# Fitting a minibinder to the surface of a MarR regulator

The surface covered by this binder ran along one helix of the target and across to a neighboring helix end and loop. Methionines and other nonpolar side chains filled its middle, with charged residues on either side. The target was a MarR family transcriptional regulator from Clostridia, and the binder was a helical miniprotein of 63 residues.

Target sequence: MEVQKKECGPGKGEWTGRHIGRELHTLDMMIGRLVNAYQSKVDEKAGINRMQGWIIGYLYRHSDEDVFQKDLEAEFQMARSTASGILQSMEKKQLIIRESIPRDARLKRLVLTPKGMEFQMEIIDNFARIQKALSADIPEKKLEEFYETADMIRENVVKACQEAGEITEPKKVIKKQ

Starting binder: SRLARRIKRLYQLAKLAANMKGKTDEEVEYIADFIIDDLGLDEEDREIFRRIFAEAREERRRR

Here is the predicted structure of the unmutated complex.
């Protein structure tokens, strides 16, 4: 009697690959490759590395407040000597300057130059083009439903993390002097 | 002041978006909307941003 060929073991079901976490991870990986392709061209043109690009983005988002080197050390979890070297390189490339603040002339805040902001605008243009490509041929109503669903999933993640003893309160951006 | 810097940021970004070279009117409009959404501007800041953007585009056309 010949042994009947069987399907793969008990781990195979009728529903595979239709899990919220797996779908999001897969999309994140695919989009990440696309973003890297777009950003490589901007980074190469500007002569900047990935970390410098992230610092430019941070300064752009926080341009309405005073940002000091220690804020970058904390945000990107980098040693002081590493941050100093990166910032000196960015100053040499005229992407940033250091400015005294009115309350204490010894304190120097980090500010994007017009050149640094111009590169950030190119980065924004790339992300805007990516957003347009990702939303192509998707009705606006379906996009709104997608965002609403994403918000609901985000809320469920917060609840589940709280139940598992992870972060007990939602994270807030709190600005301190 | 923080309010002054907040307005300065909106002014800088709106003018930069409005004056991006090699872009059609439709492209700069999309970029402006992307910035507004990306920064999560509240209704007041959105209105300020759009006013500055429109004024900057109008100035560009007169040239």
């Amino acid at each position: 009697m010949e042994v009947q060929k069987k399907e793969c073991g008990p781990g195979k079901g009728e529903w595979t690959g239709r899990h919220i976490g797996r779908e999001l991870h897969t999309l994140d990986m695919m989009i990440g490759r696309l973003v890297n392709a777009y950003q490589s061209k901007v980074d190469e043109k500007a002569g900047i590395n990935r970390m410098q690009g992230w610092i430019i983005g941070y300064l752009y988002r926080h341009s309405d407040e005073d940002v000091f080197q220690k804020d970058l050390e904390a945000e990107f979890q980098m040693a002081r000597s590493t941050a100093s070297g990166i910032l000196q390189s960015m100053e040499k490339k005229q992407l940033i300057i250091r400015e005294s603040i009115p309350r204490d002339a010894r304190l120097k805040r980090l500010v994007l130059t017009p050149k640094g902001m111009e590169f950030q605008m190119e980065i924004i243009d790339n992300f805007a083009r990516i957003q347009k490509a990702l939303s192509a041929d998707i009705p606006e109503k379906k996009l709104e439903e997608f965002y609403e669903t994403a918000d609901m999933i985000r809320e469920n993640v917060v609840k589940a993390c709280q139940e598992a003893g992870e972060i007990t309160e939602p994270k807030k951006v709190i600005k301190k002097q | 002041s923080r309010l002054a810097r907040r307005i300065k940021r909106l002014y800088q970004l709106a003018k930069l978006a409005a004056n991006m070279k090699g872009k059609t009117d439709e492209e700069v409009e999309y970029i402006a909307d992307f910035i507004i959404d990306d920064l999560g501007l509240d209704e007041e800041d959105r209105e300020i941003f759009r006013r500055i953007f429109a004024e900057a585009r109008e100035e560009r056309r007169r040239r």

At the outset, the binder's first helix set R5 and R9 beside target residues R61, D64 and D66, while its L13 and L16 rested on target Y60, M117 and M121. In the binder's loop, M20 and K23 reached target D125. The second helix laid Y30, I31, F34 and I35 along the target's stretch from I124 to K132, with binder L39 against target Y60.

In each trial, a script made one or more swaps in the baseline, the best design up to that point. All structures were modeled, and the effects on binding were computed estimates that no experiment has checked.

## The contacts around target D125 and R61

Trial 1 made the swaps K23→A and I31→Y, and predicted binding was far weaker. Binder K23 had formed a salt bridge with target D125, and I31 had rested against the same residue. Alanine gave up the charge, and tyrosine may have been too bulky, but the variant could not be placed reliably on the target, so neither explanation could be checked.

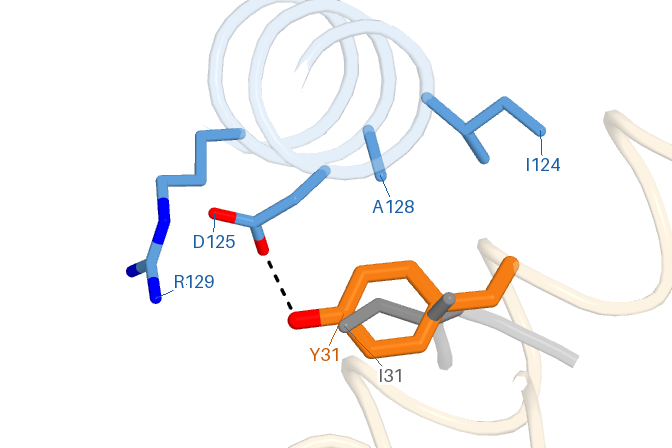
Binder I31→Y near target I124, D125, A128 and R129, with the old side chain in gray, the new one in orange and target residues in blue. The close-ups each come from a single predicted structure, whose polar contacts are dashed; the discussion ignores those that don't recur across predictions.

Trial 2 paired R9→K with Q12→R, and predicted affinity rose. The lysine kept arginine's hydrogen bond to the backbone of target R61 and added packing and a salt bridge with target D64. Binder R12 grazed target M117, where glutamine had made no lasting contact. The new charge pair was a plausible source of the gain, although neither swap was tried alone. Both entered the baseline.

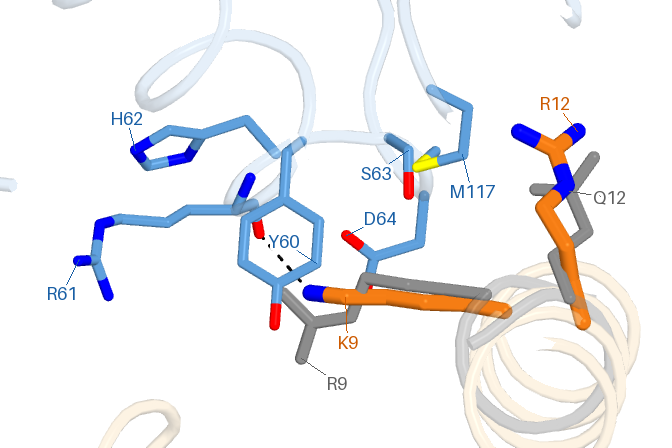
Binder R9→K and Q12→R with target Y60, R61, D64 and M117.

In trial 3, I31→V and L39→G were expected to hurt badly. Binder I31 had leaned on target D125, and L39 on target Y60 and R61; afterward, no dependable binding arrangement emerged. Glycine removes the side chain altogether and tends to loosen helices, which made it the likelier culprit.

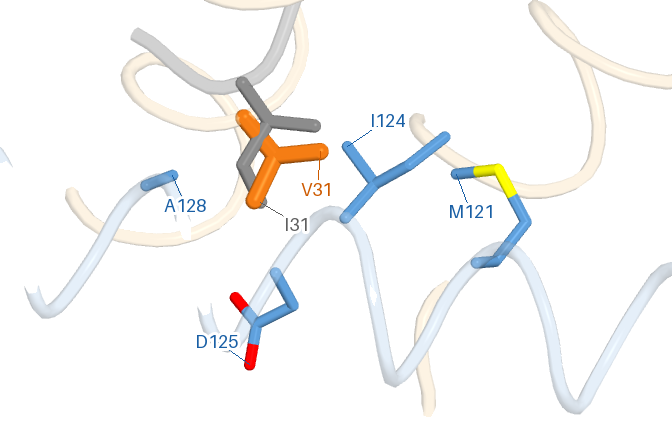
Binder I31→V among target M121, I124, D125 and A128.

Trial 4 combined A17→G, K23→L and D38→E, and predicted affinity fell sharply. In the baseline, binder A17 had brushed target M121, while K23 and D38 had formed salt bridges with target D125 and R61, respectively. The new complex was too uncertain to interpret. A more flexible helix, a lost positive charge or a longer acid could each have contributed.

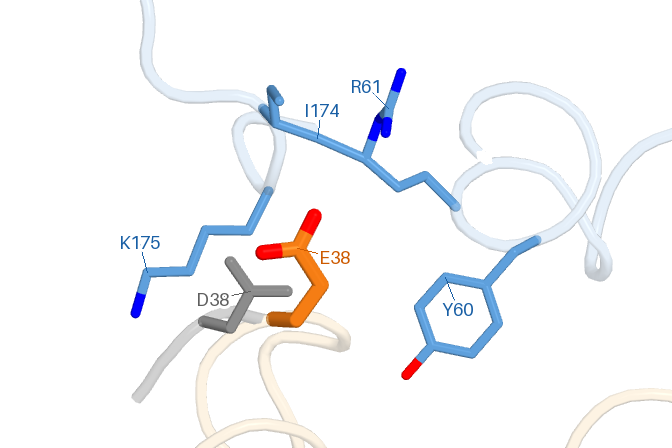
Binder D38→E beside target Y60, R61, I174 and K175.

The lone swap in trial 5, R6→K, was predicted to be harmless, with no clear benefit. Both side chains only skimmed target D64, so exchanging one positive residue for another at this margin seemed to matter little. The baseline kept R6.

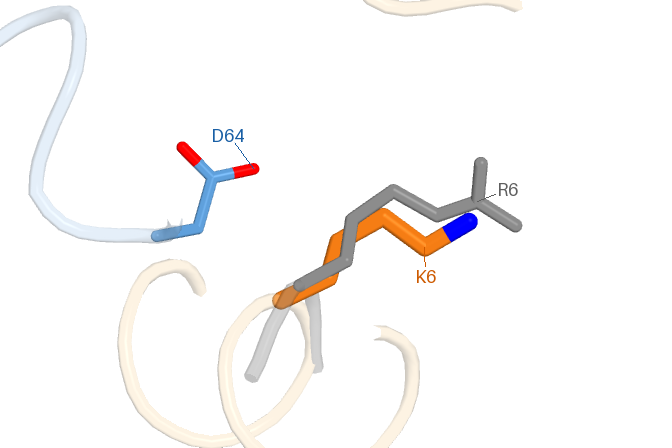
Binder R6→K next to target D64.

## Target Y60 and K132, on opposite sides of the site

Trial 6 introduced L13→Q and Y30→W, a pair that was inferior by the score. Binder L13 had touched target Y60 and M117; glutamine stayed on Y60 and hydrogen-bonded to its backbone, but left M117. Tryptophan still lay against target K132, without tyrosine's hydrogen bond to that backbone or its contact with target A128. Elsewhere, binder L39 lost target Y60. A new salt bridge from binder E27 to target R129 apparently did not make up for these losses.

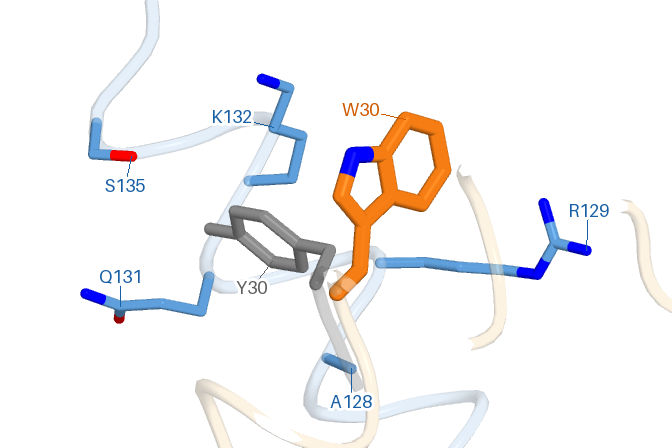
Binder Y30→W near target A128, R129, Q131 and K132.

With K9→Y, L13→A and M20→N in trial 7, predicted binding became much weaker. Binder K9 had paired with target D64, L13 had covered target Y60 and M117, and M20 had lain against target M121 and D125. The model gave no trustworthy placement for the variant. Removing a charge and two sizable nonpolar side chains at once may have left too little to hold it.

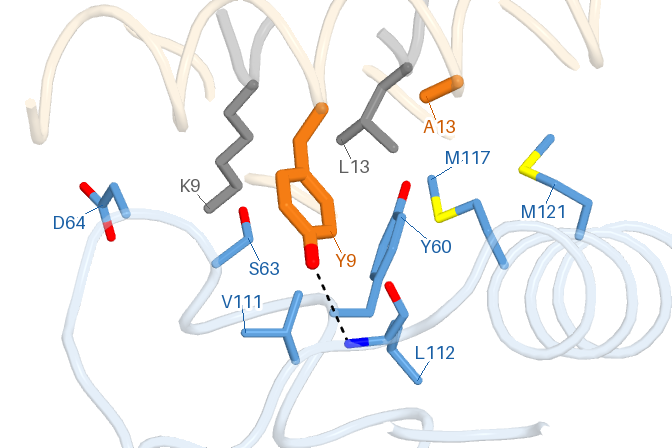
Binder K9→Y and L13→A with target Y60, D64, M117 and M121.

Trial 8 tested K23→Q with Y30→R, and the pair was predicted to be harmful. At binder position 23, the salt bridge with target D125 became a hydrogen bond. Binder R30 still reached target A128 and K132, but lost the backbone hydrogen bond and brought positive charge close to target R129 and K132. Poorer charge matching was a reasonable explanation, even though binder E27 gained a salt bridge with target R129.

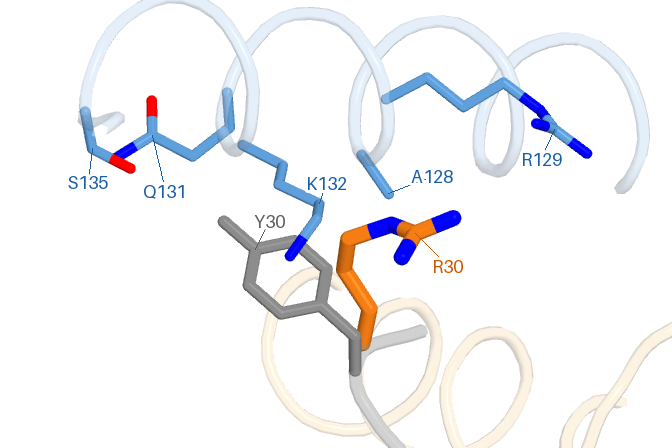
Binder Y30→R facing target A128, R129, Q131 and K132.

## The nonpolar middle, from target M117 to A128

Trial 9 brought together A17→Y, F34→E and I35→F, and the result was far inferior by the score. Binder F34 had spread across target I124, F127, A128 and Q131, with I35 also on I124 and A17 just reaching target M121. No reliable complex was obtained. An acid on this mostly nonpolar patch would probably be costly, and the new rings might have crowded their neighbors.

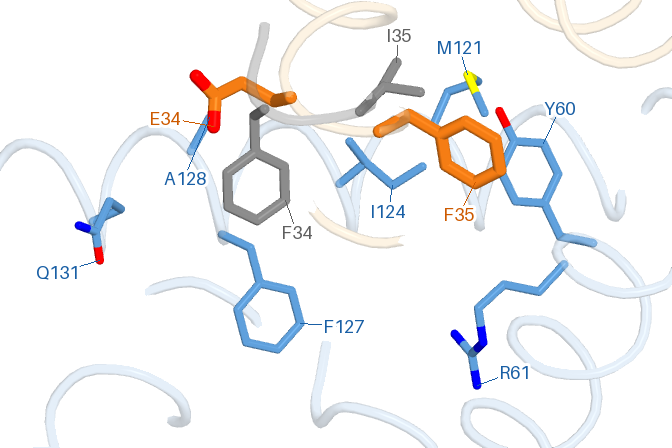
Binder F34→E and I35→F with target M121, I124, F127, A128 and Q131.

After M20→F, F34→Y and L39→V in trial 10, predicted affinity fell. Binder F20 kept methionine's partners, but Y34 lost target Q131 and the shorter V39 lost target R61. Unchanged positions shifted too: binder L13 left target M117, and Y30 lost both target A128 and its hydrogen bond to the K132 backbone. Together, the swaps seemed to disturb the seating of both helices.

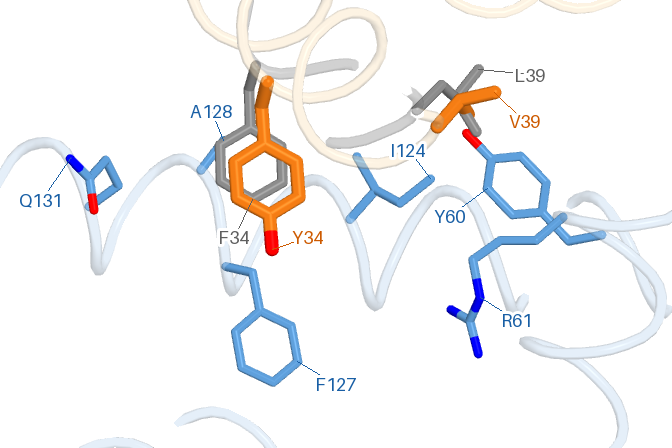
Binder F34→Y and L39→V with target Y60, R61, I124, F127 and Q131.

Trial 11 tried L16→D and L39→M, which were expected to hurt considerably. Binder L16 had spanned target M117 and M121, whereas aspartate touched only M121. Binder M39 kept target R61 but lost Y60. Target M117 also lost binder L13, while gaining closer contact with R12. The cost of stripping water from an acid beside the methionines may have added to the lost packing.

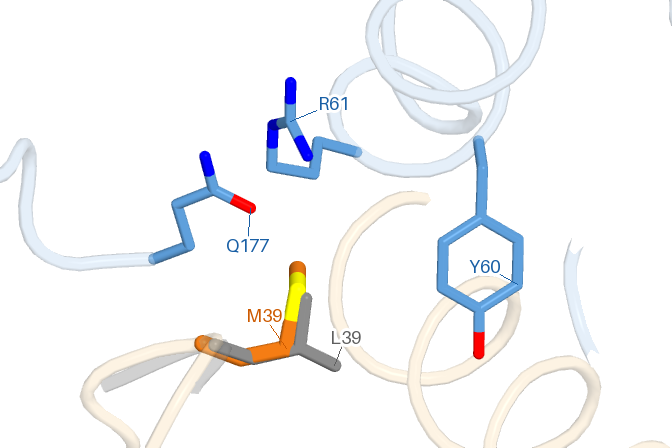
Binder L39→M beside target Y60, R61 and Q177.

Trial 12 made L13→I, Y30→D and I31→V, and predicted binding was stronger. Binder D30 traded tyrosine's backbone hydrogen bond and its contact with target A128 for a salt bridge with target K132, a sensible match for that positive edge. Binder I13 held target Y60 but not M117, and V31 stayed on target D125. Binder R12 also settled against target M117, and K23 against D125.

All three swaps joined the baseline, though none could be credited separately. The presence of V31 here suggested that glycine had been the larger problem in trial 3.

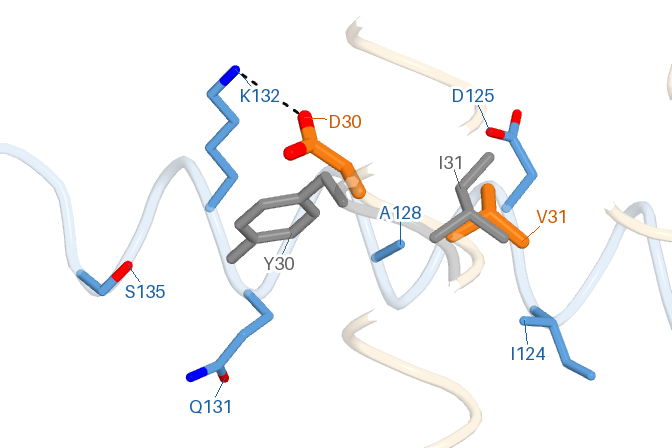
Binder Y30→D and I31→V near target D125, A128, Q131 and K132.

Trial 13 tested F34→Y alone, and predicted affinity was essentially unchanged. Tyrosine covered target F127, A128 and Q131 but lost I124. Either ring therefore seemed acceptable, hinting that the decline in trial 10 involved the other swaps or the different baseline. F34 was retained.

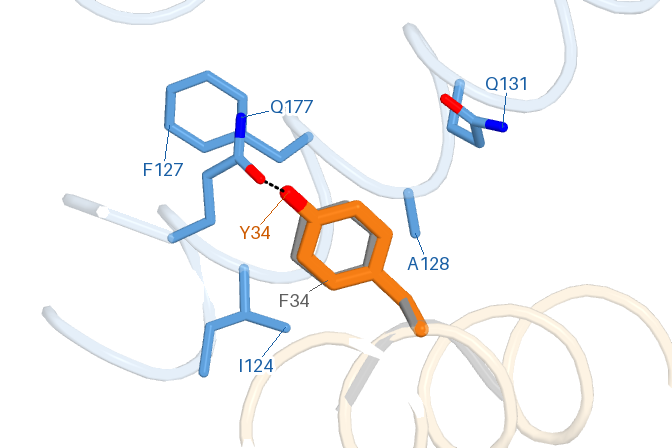
Binder F34→Y against target I124, F127, A128 and Q131.

In trial 14, L16→A was predicted to be helpful. Alanine still touched target M117 and M121. Meanwhile, binder R12 gained packing against target L112 and a hydrogen bond to the backbone of T113, and binder M20 reached target E122. The smaller side chain may have let its neighbors settle closer, without the charge that aspartate had brought in trial 11. A16 was carried forward.

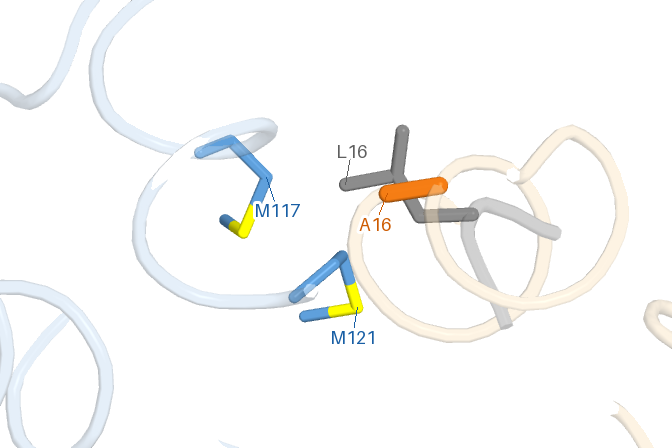
Binder L16→A beside target M117 and M121.

## The second helix and its charged partners

Trial 15 combined E26→R, D30→E and I35→Q, and predicted binding weakened. Binder E26 had formed a salt bridge with target K132, and arginine put a like charge there instead. Binder E30 preserved its own bridge to K132. Binder Q35 stayed against target M121 and I124 and added a hydrogen bond to target Y60. Charge repulsion and a polar amide on nonpolar surface were both plausible costs.

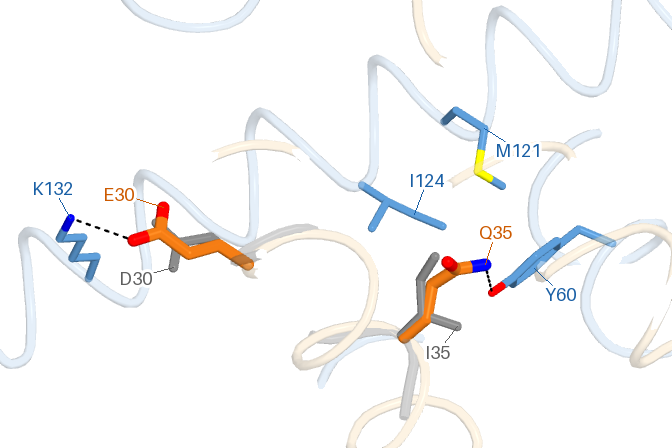
Binder I35→Q and D30→E with target Y60, M121, I124 and K132.

Trial 16 made the single swap D38→T, which was expected to hurt. Aspartate had held target R61 through a salt bridge and a backbone hydrogen bond, whereas threonine made no consistent contact with the target. With nothing else swapped, the result pointed to the value of that pairing.

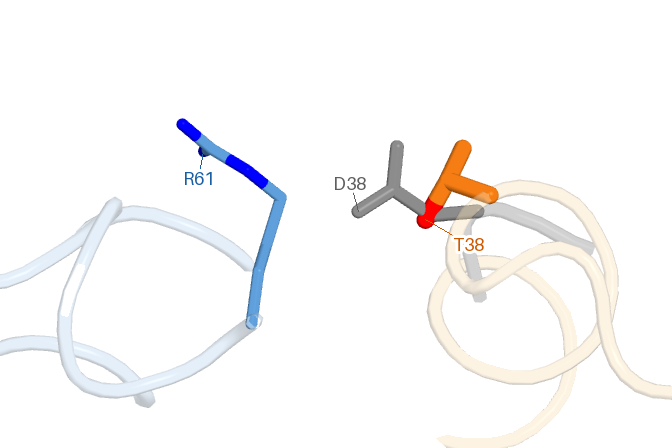
Binder D38→T next to target R61.

## The whole interface

The best design was the baseline from trial 14, carrying R9→K, Q12→R, L13→I, L16→A, Y30→D and I31→V. It was far superior to the starting binder by the score, and its interface was modeled with confidence.

Final binder: SRLARRIKKLYRIAKAAANMKGKTDEEVEDVADFIIDDLGLDEEDREIFRRIFAEAREERRRR

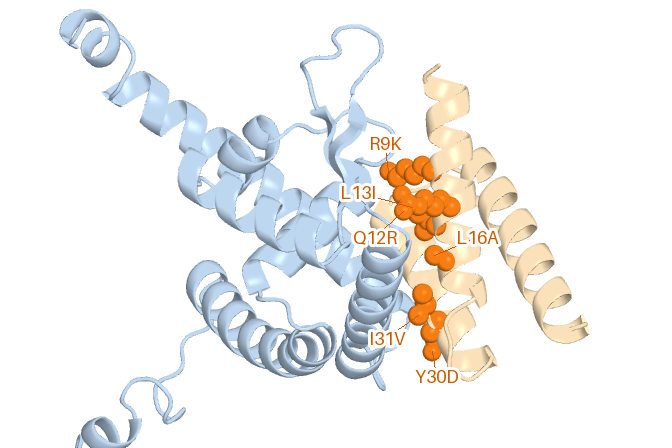
The final complex, with the target in pale blue, the binder in pale orange and side chains that differ from the start as orange spheres.

The predictions favored a nonpolar center with side chains of suitable size. That meant phenylalanine or tyrosine at binder position 34, over target F127 and A128, and a small alanine at 16, against target M117 and M121. Binder I13, M20, V31, I35 and L39 completed the packing, although those positions were only changed in combinations.

Around that center, the predictions favored complementary charges: binder K9 by target D64, K23 by target E122 and D125, and acids at 26, 27 and 30 facing target R129 and K132. Binder D38 against target R61 had the most direct support, while R12 added hydrogen bonds to the target backbone at L112 and T113.

The predictions disfavored designs that put acids at binder positions 16 or 34, polar amides at 13 or 35, positive charge beside target K132, or glycine in the helices, as well as those that gave up the salt bridges at 23 or 38.